Side-chain replacements in a nanobody against a FlgD Ig-like domain

The target was a FlgD Ig-like domain-containing protein from unclassified Elusimicrobiota, possibly a single domain of it. The site was a surface of strands and adjoining loops, and the binder was a 112-residue nanobody (VHH). All structures and outcomes here were computed, not measured.

Target sequence: MAALAILCAGTLRAEGNPVQYLPGMAASGGLPREIITDLTNYPNPFDSRKPGMEGQTLISYMLAKDAKVSVEVYGLLGHRVRSWEFTAGANGGRQGSNLITWDGTNDAGRKVSKGGYLAQIVIETPETTVTAVRKIGVIH

Starting nanobody: EVQLVESGGGLVQAGGSLRLSCVASGITYGLYAMAWYRQPPGNERDWVATIIGGTTNYADSVKGRFTVSRDNAKNTLYLQMNSLEPEDTATYYCWDILRDIWGQGTLVTVSS

Computed backbone of the complex, before any changes:
């Protein structure tokens, strides 16, 4: 499962040409902008045992246009621990800023063990599918 | 229940300035991740600026003219708009990203 997610970093390159433009934005005359930018999370690492907002990490990214987005978190052994799906136009899939919280729980609602995790963000548009990844650390 | 209310819109001549405010009520913690969007007449809502924690981002069309800021003690988000152009005419909305709530909007009209 996760082996395919690890190979995603270069998927935005089309052979010889950029694949996406920002709709409705004035271009500076350079290359077309990527569909997803500024993927990060904070805090990283995060202590999932803390209460409230301190016990969560905020996964943030910018989208050039509305798109369907899937976010999946994998453990070091490649098993999926958590997933979200977002429709185009809602938070998670909205042109502009998006922010998703993860409290360090798996799909069953149980806290994951401390260690490294990989967040995979898959963006689907009618023209292409793009994948981006971010390493997330969980501490206790 | 959390509510966002924008204010500060109005009619201004090109080259002028306005400061928009977005006041949040009913929250128990501060405004960590907020954004401004605008909807020009007859067009789709479009991203303007975002503040997440201490980091700000701006659409290219407003960089250097608009500044987003936040006062968590007052639960208020601001958008300082300088060097306004007629193309900035729109209804401006604030968005609390984590709570996924929008304000009702405030109209900005920039006359030539």
């Amino acid at each position: 499962m996760a082996a395919l997610a690890i190979l995603c970093a270069g998927t935005l390159r089309a052979e010889g040409n950029p694949v996406q433009y920002l709709p409705g934005m004035a271009a500076s005359g350079g290359l077309p902008r990527e569909i997803i930018t500024d993927l990060t999370n904070y805090p990283n690492p995060f202590d999932s045992r803390k209460p409230g907002m301190e016990g969560q990490t905020l996964i943030s990214y910018m989208l050039a246009k509305d798109a369907k987005v899937s976010v999946e978190v994998y453990g070091l052994l490649g098993h999926r621990v958590r997933s979200w799906e977002f429709t185009a136009g809602a938070n998670g899939g909205r042109q502009g800023s998006n922010l998703i919280t993860w409290d360090g729980t798996n799909d069953a609602g149980r806290k994951v063990s401390k260690g490294g995790y990989l967040a995979q963000i898959v963006i689907e548009t009618p023209e292409t599918t793009v994948t981006a990844v971010r390493k997330i650390g969980v501490i206790h | 229940e959390v509510q966002l209310v924008e204010s500060g819109g109005g009619l201004v001549q090109a080259g002028g300035s306005l400061r928009l405010s977005c006041v949040a009520s009913g929250i128990t913690y501060g405004l960590y991740a907020m954004a401004w969007y605008r909807q020009p007449p007859g067009n789709e809502r479009d991203w303007v600026a975002t503040i997440i924690g201490g980091t700000t981002n701006y659409a290219d069309s407003v960089k250097g003219r608009f500044t987003v800021s936040r006062d968590n003690a007052k639960n208020t988000l601001y958008l300082q708009m300088n060097s306004l152009e007629p193309e900035d005419t729109a209804t401006y909305y604030c968005w609390d990203i984590l709570r996924d709530i929008w304000g009702q909007g405030t109209l900005v009209t920039v006359s030539s």

Numbering runs sequentially along each chain and follows no antibody scheme. At the start, the nanobody's CDR loops met target L58, N91, R94, S97 and L99, while its framework residues Y37, W47 and W102 lay against target M62 and R94 to G96. Each design was made from, and compared with, the best one so far, called the incumbent. All replacements were in the binder.

Design 1. Y32→I/I97→M changed a CDR1 residue resting on target L58 and a CDR3 residue resting on target L99. With both swapped in, the nanobody ended up a stronger predicted binder and became the incumbent. I32 only grazed L58, but M97 lay along target S97, N98 and L99, and binder L98 reached target M53. The flexible methionine may have followed the strand better, although neither replacement was tested alone.

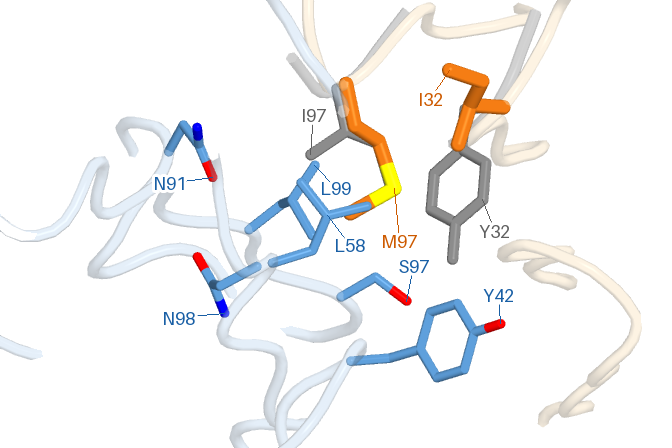
Y32→I/I97→M near target L58, S97, N98 and L99, with old side chains gray, new ones orange and target residues blue. Each close-up shows one of several predicted models, with close polar atoms joined by dashes; the discussion ignores those that don't recur across predictions.

Design 2. L98→F altered a CDR3 residue that contacted target M53 and L99. Predicted binding was far looser than the incumbent's. F98 touched target M53, L58 and T101 but left L99, and binder D46 lost a hydrogen bond to target Q95. The rigid ring may have shifted the binder without offering a polar contact in return.

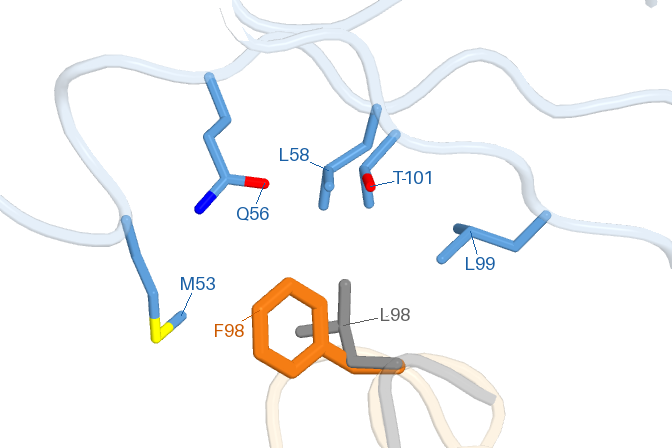
L98→F near target M53, L58, L99 and T101, with the old binder laid onto the new pose.

Design 3. L98→F/D100→A removed the same leucine and a CDR3 aspartate that brushed target N91. Modelled binding dropped steeply, and the nanobody could not be placed reliably. Since L98→F alone had already done badly, the alanine's share was unknown.

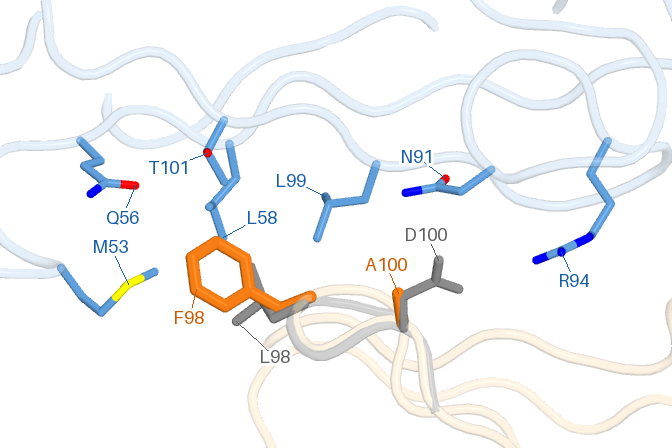
L98→F/D100→A laid onto the earlier pose, near target M53, L58, N91 and L99.

Design 4. L98→Y again replaced the leucine lying on target M53 and L99. It was predicted to enhance affinity and was carried forward. Y98 kept both contacts, added target Q56, L58 and T101, and formed a hydrogen bond to Q56, while binder A33 settled against L99. Tyrosine differs from phenylalanine only by a hydroxyl, which probably anchored the ring at the polar edge of this hydrophobic patch.

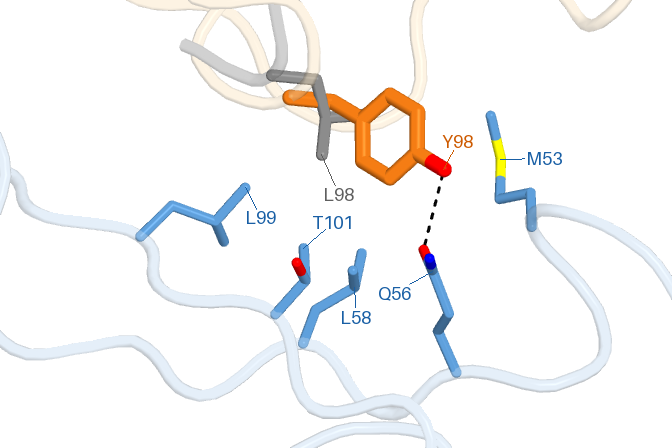
L98→Y among target M53, Q56, L58, L99 and T101.

Design 5. T50→Y replaced a CDR2 threonine that sat against target S97 and hydrogen-bonded to it. The change severely impaired predicted binding. Y50 touched target M62, and both it and binder N57 formed hydrogen bonds to target D38, but the S97 contacts were gone. The new bonds apparently could not make up for a short polar side chain fitted closely to the strand.

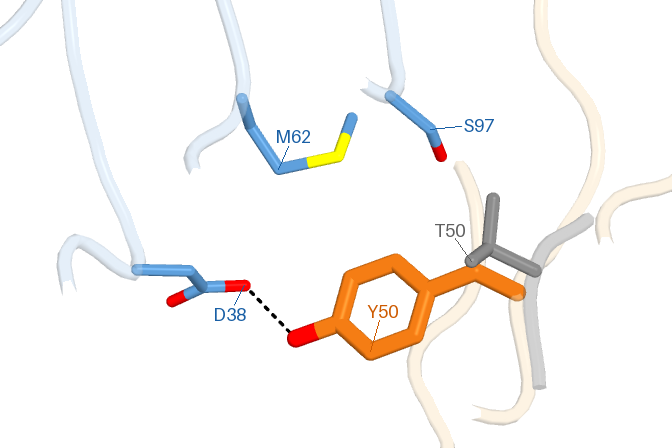
T50→Y near target D38, M62 and S97.

Design 6. D100→K reversed the charge of the CDR3 residue at the fringe of target N91. Recognition of the target was expected to deteriorate sharply, and no dependable pose emerged. So slight a contact did not explain the loss; the aspartate may have supported the loop's shape or the local charge balance.

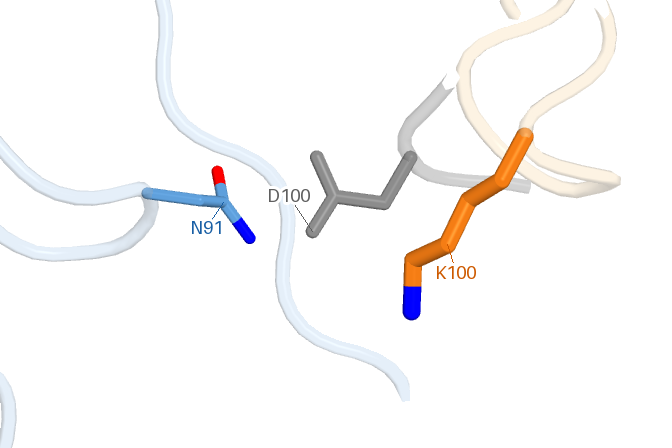
D100→K beside target N91.

Design 7. M97→I/Y98→I replaced the methionine along target S97 to L99 and the tyrosine bonded to target Q56. The result was a much weaker predicted binder with no settled position on the target. Two shorter, β-branched residues probably could not cover the same surface, and isoleucine cannot supply the side-chain hydrogen bond.

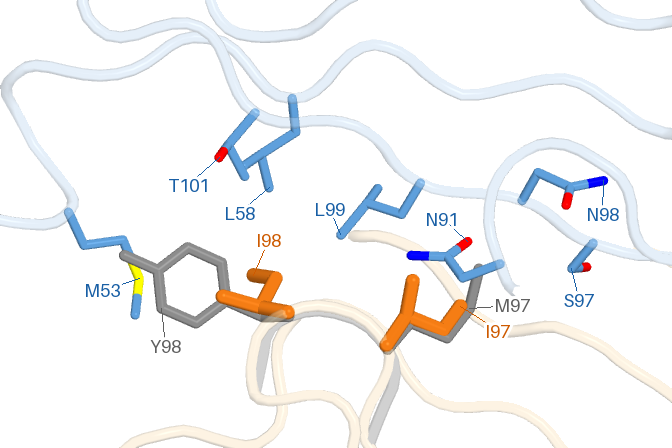
M97→I/Y98→I laid onto the earlier pose, near target M53, L58, S97, N98 and L99.

Design 8. T50→V/M97→F changed two residues that both touched target S97, the threonine through a hydrogen bond. Computed binding was much looser than the incumbent's, and the pose was uncertain. Valine keeps threonine's shape without its hydroxyl, and phenylalanine is bulkier and stiffer than methionine, so either could have been responsible.

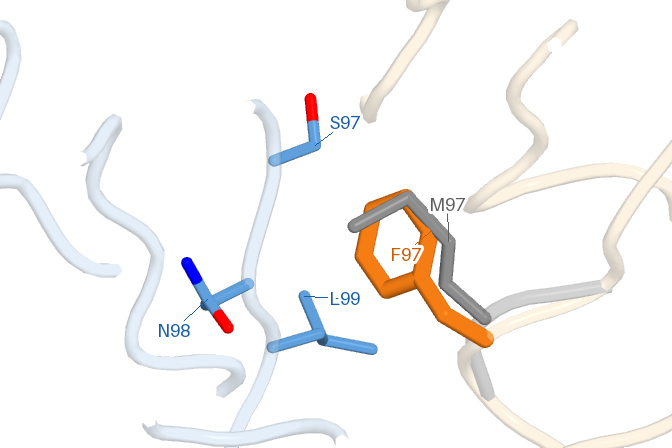
M97→F laid onto the earlier pose, beside target S97, N98 and L99.

Design 9. I52→F enlarged a CDR2 residue that scarcely reached target S60 and L99. Modelled binding rose, and this design became the incumbent. F52 rested on target T40, L58, S60 and L99, and binder D60 gained a salt bridge with target R33. The flat ring probably filled space over the strands that isoleucine had left open.

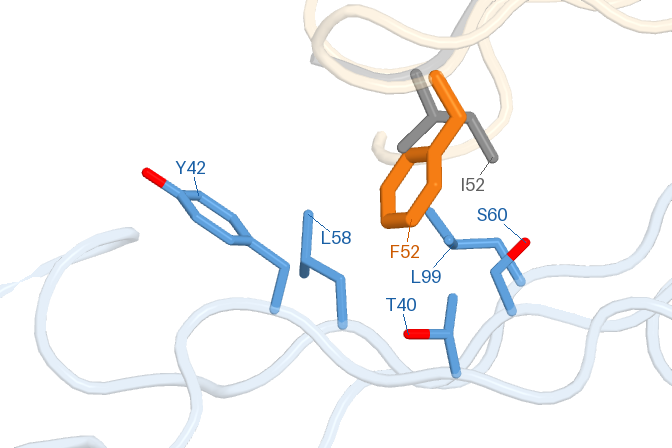
I52→F over target T40, Y42, L58, S60 and L99.

Design 10. F52→W/Y98→G replaced the two rings that shared target L58 and L99. The pair was predicted to reduce affinity greatly and gave no reliable pose. Glycine removed the entire side chain that reached target Q56 and loosened the loop, which might suffice as an explanation, so tryptophan at 52 could not be judged.

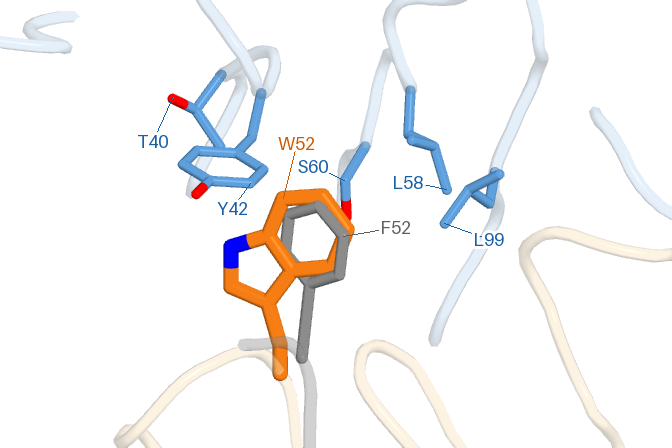
F52→W near target T40, Y42, L58, S60 and L99.

Design 11. D100→R changed the CDR3 aspartate, which by then had no consistent contact with the target. Predicted binding was badly impaired, and the binder's placement was again unresolved. The agreement with lysine suggested that this position needed its acid or could not accept a long cation, although direct contacts showed no cause.

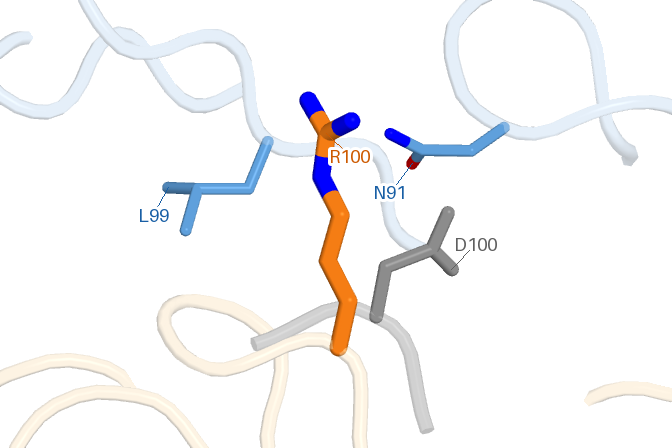
D100→R near target N91 and L99.

Design 12. A33→D/Y98→W replaced a CDR1 alanine on target L99 and the tyrosine spanning target M53, Q56, L58, L99 and T101. Recognition was expected to deteriorate, and the incumbent was kept. The nanobody adopted a different pose, with D33 forming a salt bridge to target K135 and W98 lying on target G116, Y117 and K135. A charge beside L99, an oversized ring, or both may have displaced it from the original site.

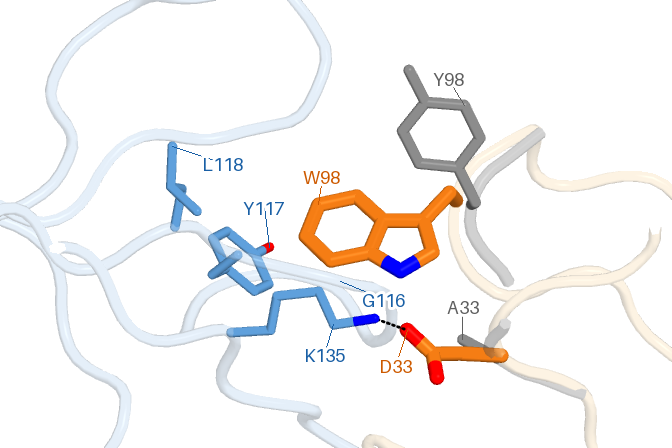
A33→D/Y98→W near target G116, Y117 and K135, with the old binder laid onto the new pose.

Design 13. I32→L/N57→D changed a CDR1 residue then touching target M53 and L58 and a CDR2 residue skimming target D38. The variant was predicted to bind about as well as the incumbent and was not adopted. L32 kept only L58, and D57 put a negative charge close to D38. Both changes looked unfavorable, so these contacts were perhaps peripheral.

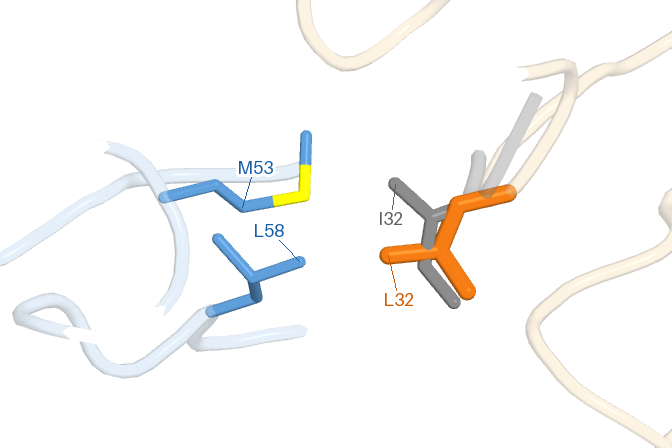
I32→L beside target M53 and L58.

Design 14. M97→L replaced the CDR3 methionine lying along target S97, N98 and L99. Predicted binding was looser than the incumbent's. L97 touched the same residues, but the salt bridge from binder D60 to target R33 disappeared. The branched side chain may have fitted the strand less closely, a difference that the contacts alone did not resolve.

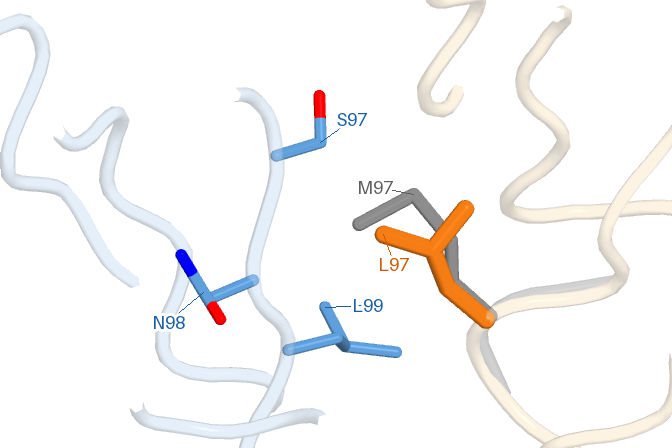
M97→L along target S97, N98 and L99.

Design 15. Y29→H put a smaller ring at a CDR1 position resting on target M53. Modelled binding rose, and the replacement was retained. H29 still touched M53, and binder D46 regained its hydrogen bond to target Q95. The local contact did not account for the gain, which may have come from a small adjustment in how the binder sat.

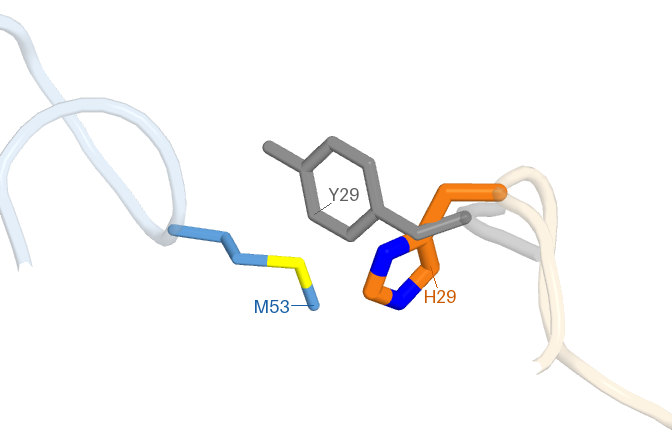
Y29→H beside target M53.

Design 16. A33→V/T50→D replaced the alanine on target L99 and the threonine bonded to target S97. Relative to the incumbent, a large fall in affinity was predicted, with no trustworthy pose. Valine may have crowded L99, or burying aspartate may have been costly; the two effects were not separated.

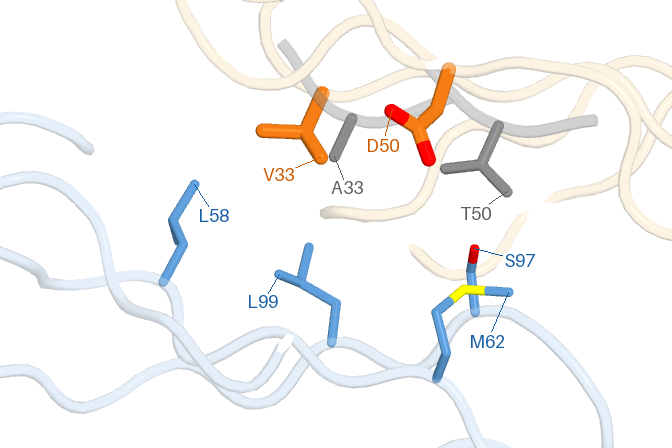
A33→V/T50→D near target L58, M62, S97 and L99.

Design 17. Y98→F/D100→T removed the hydroxyl from the residue bonded to target Q56 and the charge from the one grazing target N91. This heavily impaired predicted binding and left the pose undetermined. The result fitted the earlier losses with phenylalanine at 98 and with other residues at 100, without showing which mattered more.

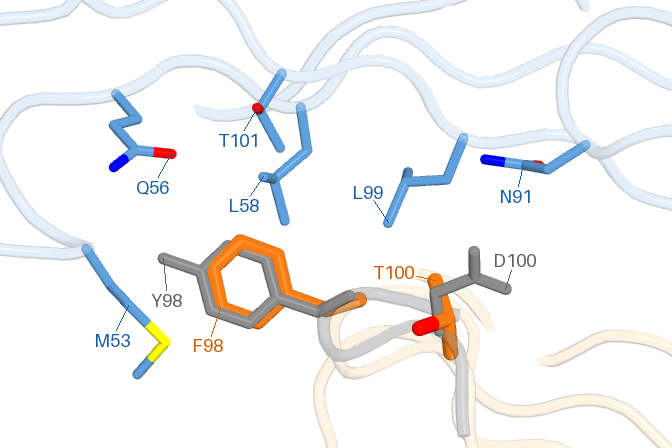
Y98→F/D100→T near target Q56, L58, N91, L99 and T101.

Design 18. L31→M/G53→T changed a CDR1 and a CDR2 residue, neither in regular contact with the target. Recognition was expected to improve, and both replacements were kept. M31 still made no lasting contact, whereas T53 and binder I32 now lay against target Y42. Covering that aromatic side chain was a plausible source of the gain, though neither replacement was isolated.

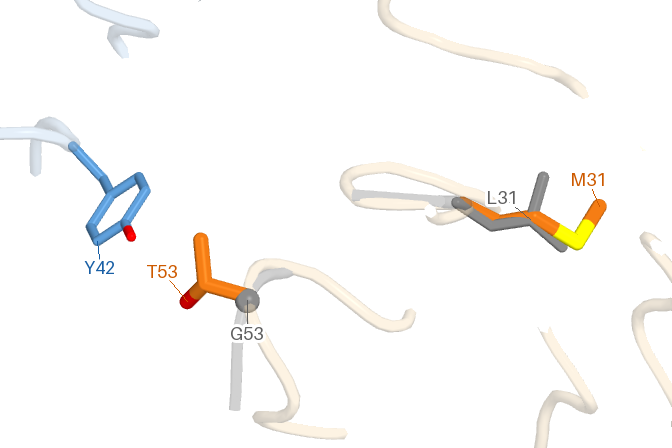
L31→M/G53→T with target Y42.

Design 18 was the best overall. It carried Y29→H/L31→M/Y32→I/I52→F/G53→T/I97→M/L98→Y and was predicted to bind far better than the starting nanobody, with a confidently modelled interface.

Final nanobody: EVQLVESGGGLVQAGGSLRLSCVASGITHGMIAMAWYRQPPGNERDWVATIFTGTTNYADSVKGRFTVSRDNAKNTLYLQMNSLEPEDTATYYCWDMYRDIWGQGTLVTVSS

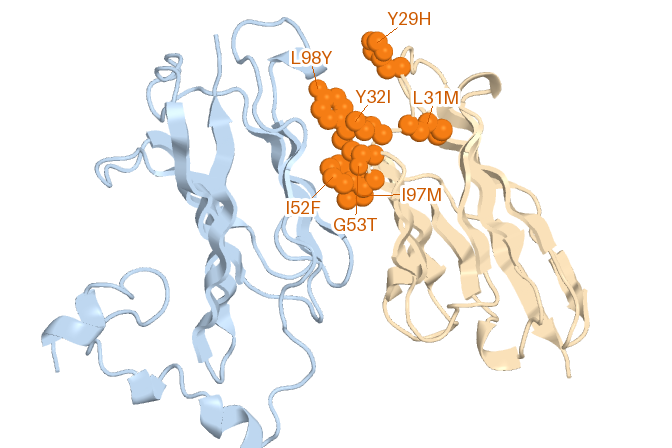
The final complex, with the target pale blue, the binder pale orange and side chains that differ from the start as orange spheres.

The predictions favored a binder that covered the hydrophobic surface around target L58 and L99 and made hydrogen bonds at its edges. This meant tyrosine at binder position 98 to reach target Q56, phenylalanine at 52 across the strands, flexible methionine at 97, and small, polar threonine at 50 against target S97. Binder I32 and T53 extended the coverage to target Y42, histidine was preferred to tyrosine at 29, and alanine remained at 33 beside L99. Binder Y37, W47, W95 and W102, never varied, held the target loop from N91 to G96.

The predictions disfavored phenylalanine at 98, tyrosine at 50, leucine at 97 and a positive charge at 100, each tested alone. Every design that gave up T50, Y98 or D100 fared worse, even though D100 hardly touched the target, and new hydrogen bonds or salt bridges did not compensate when the central contacts were lost.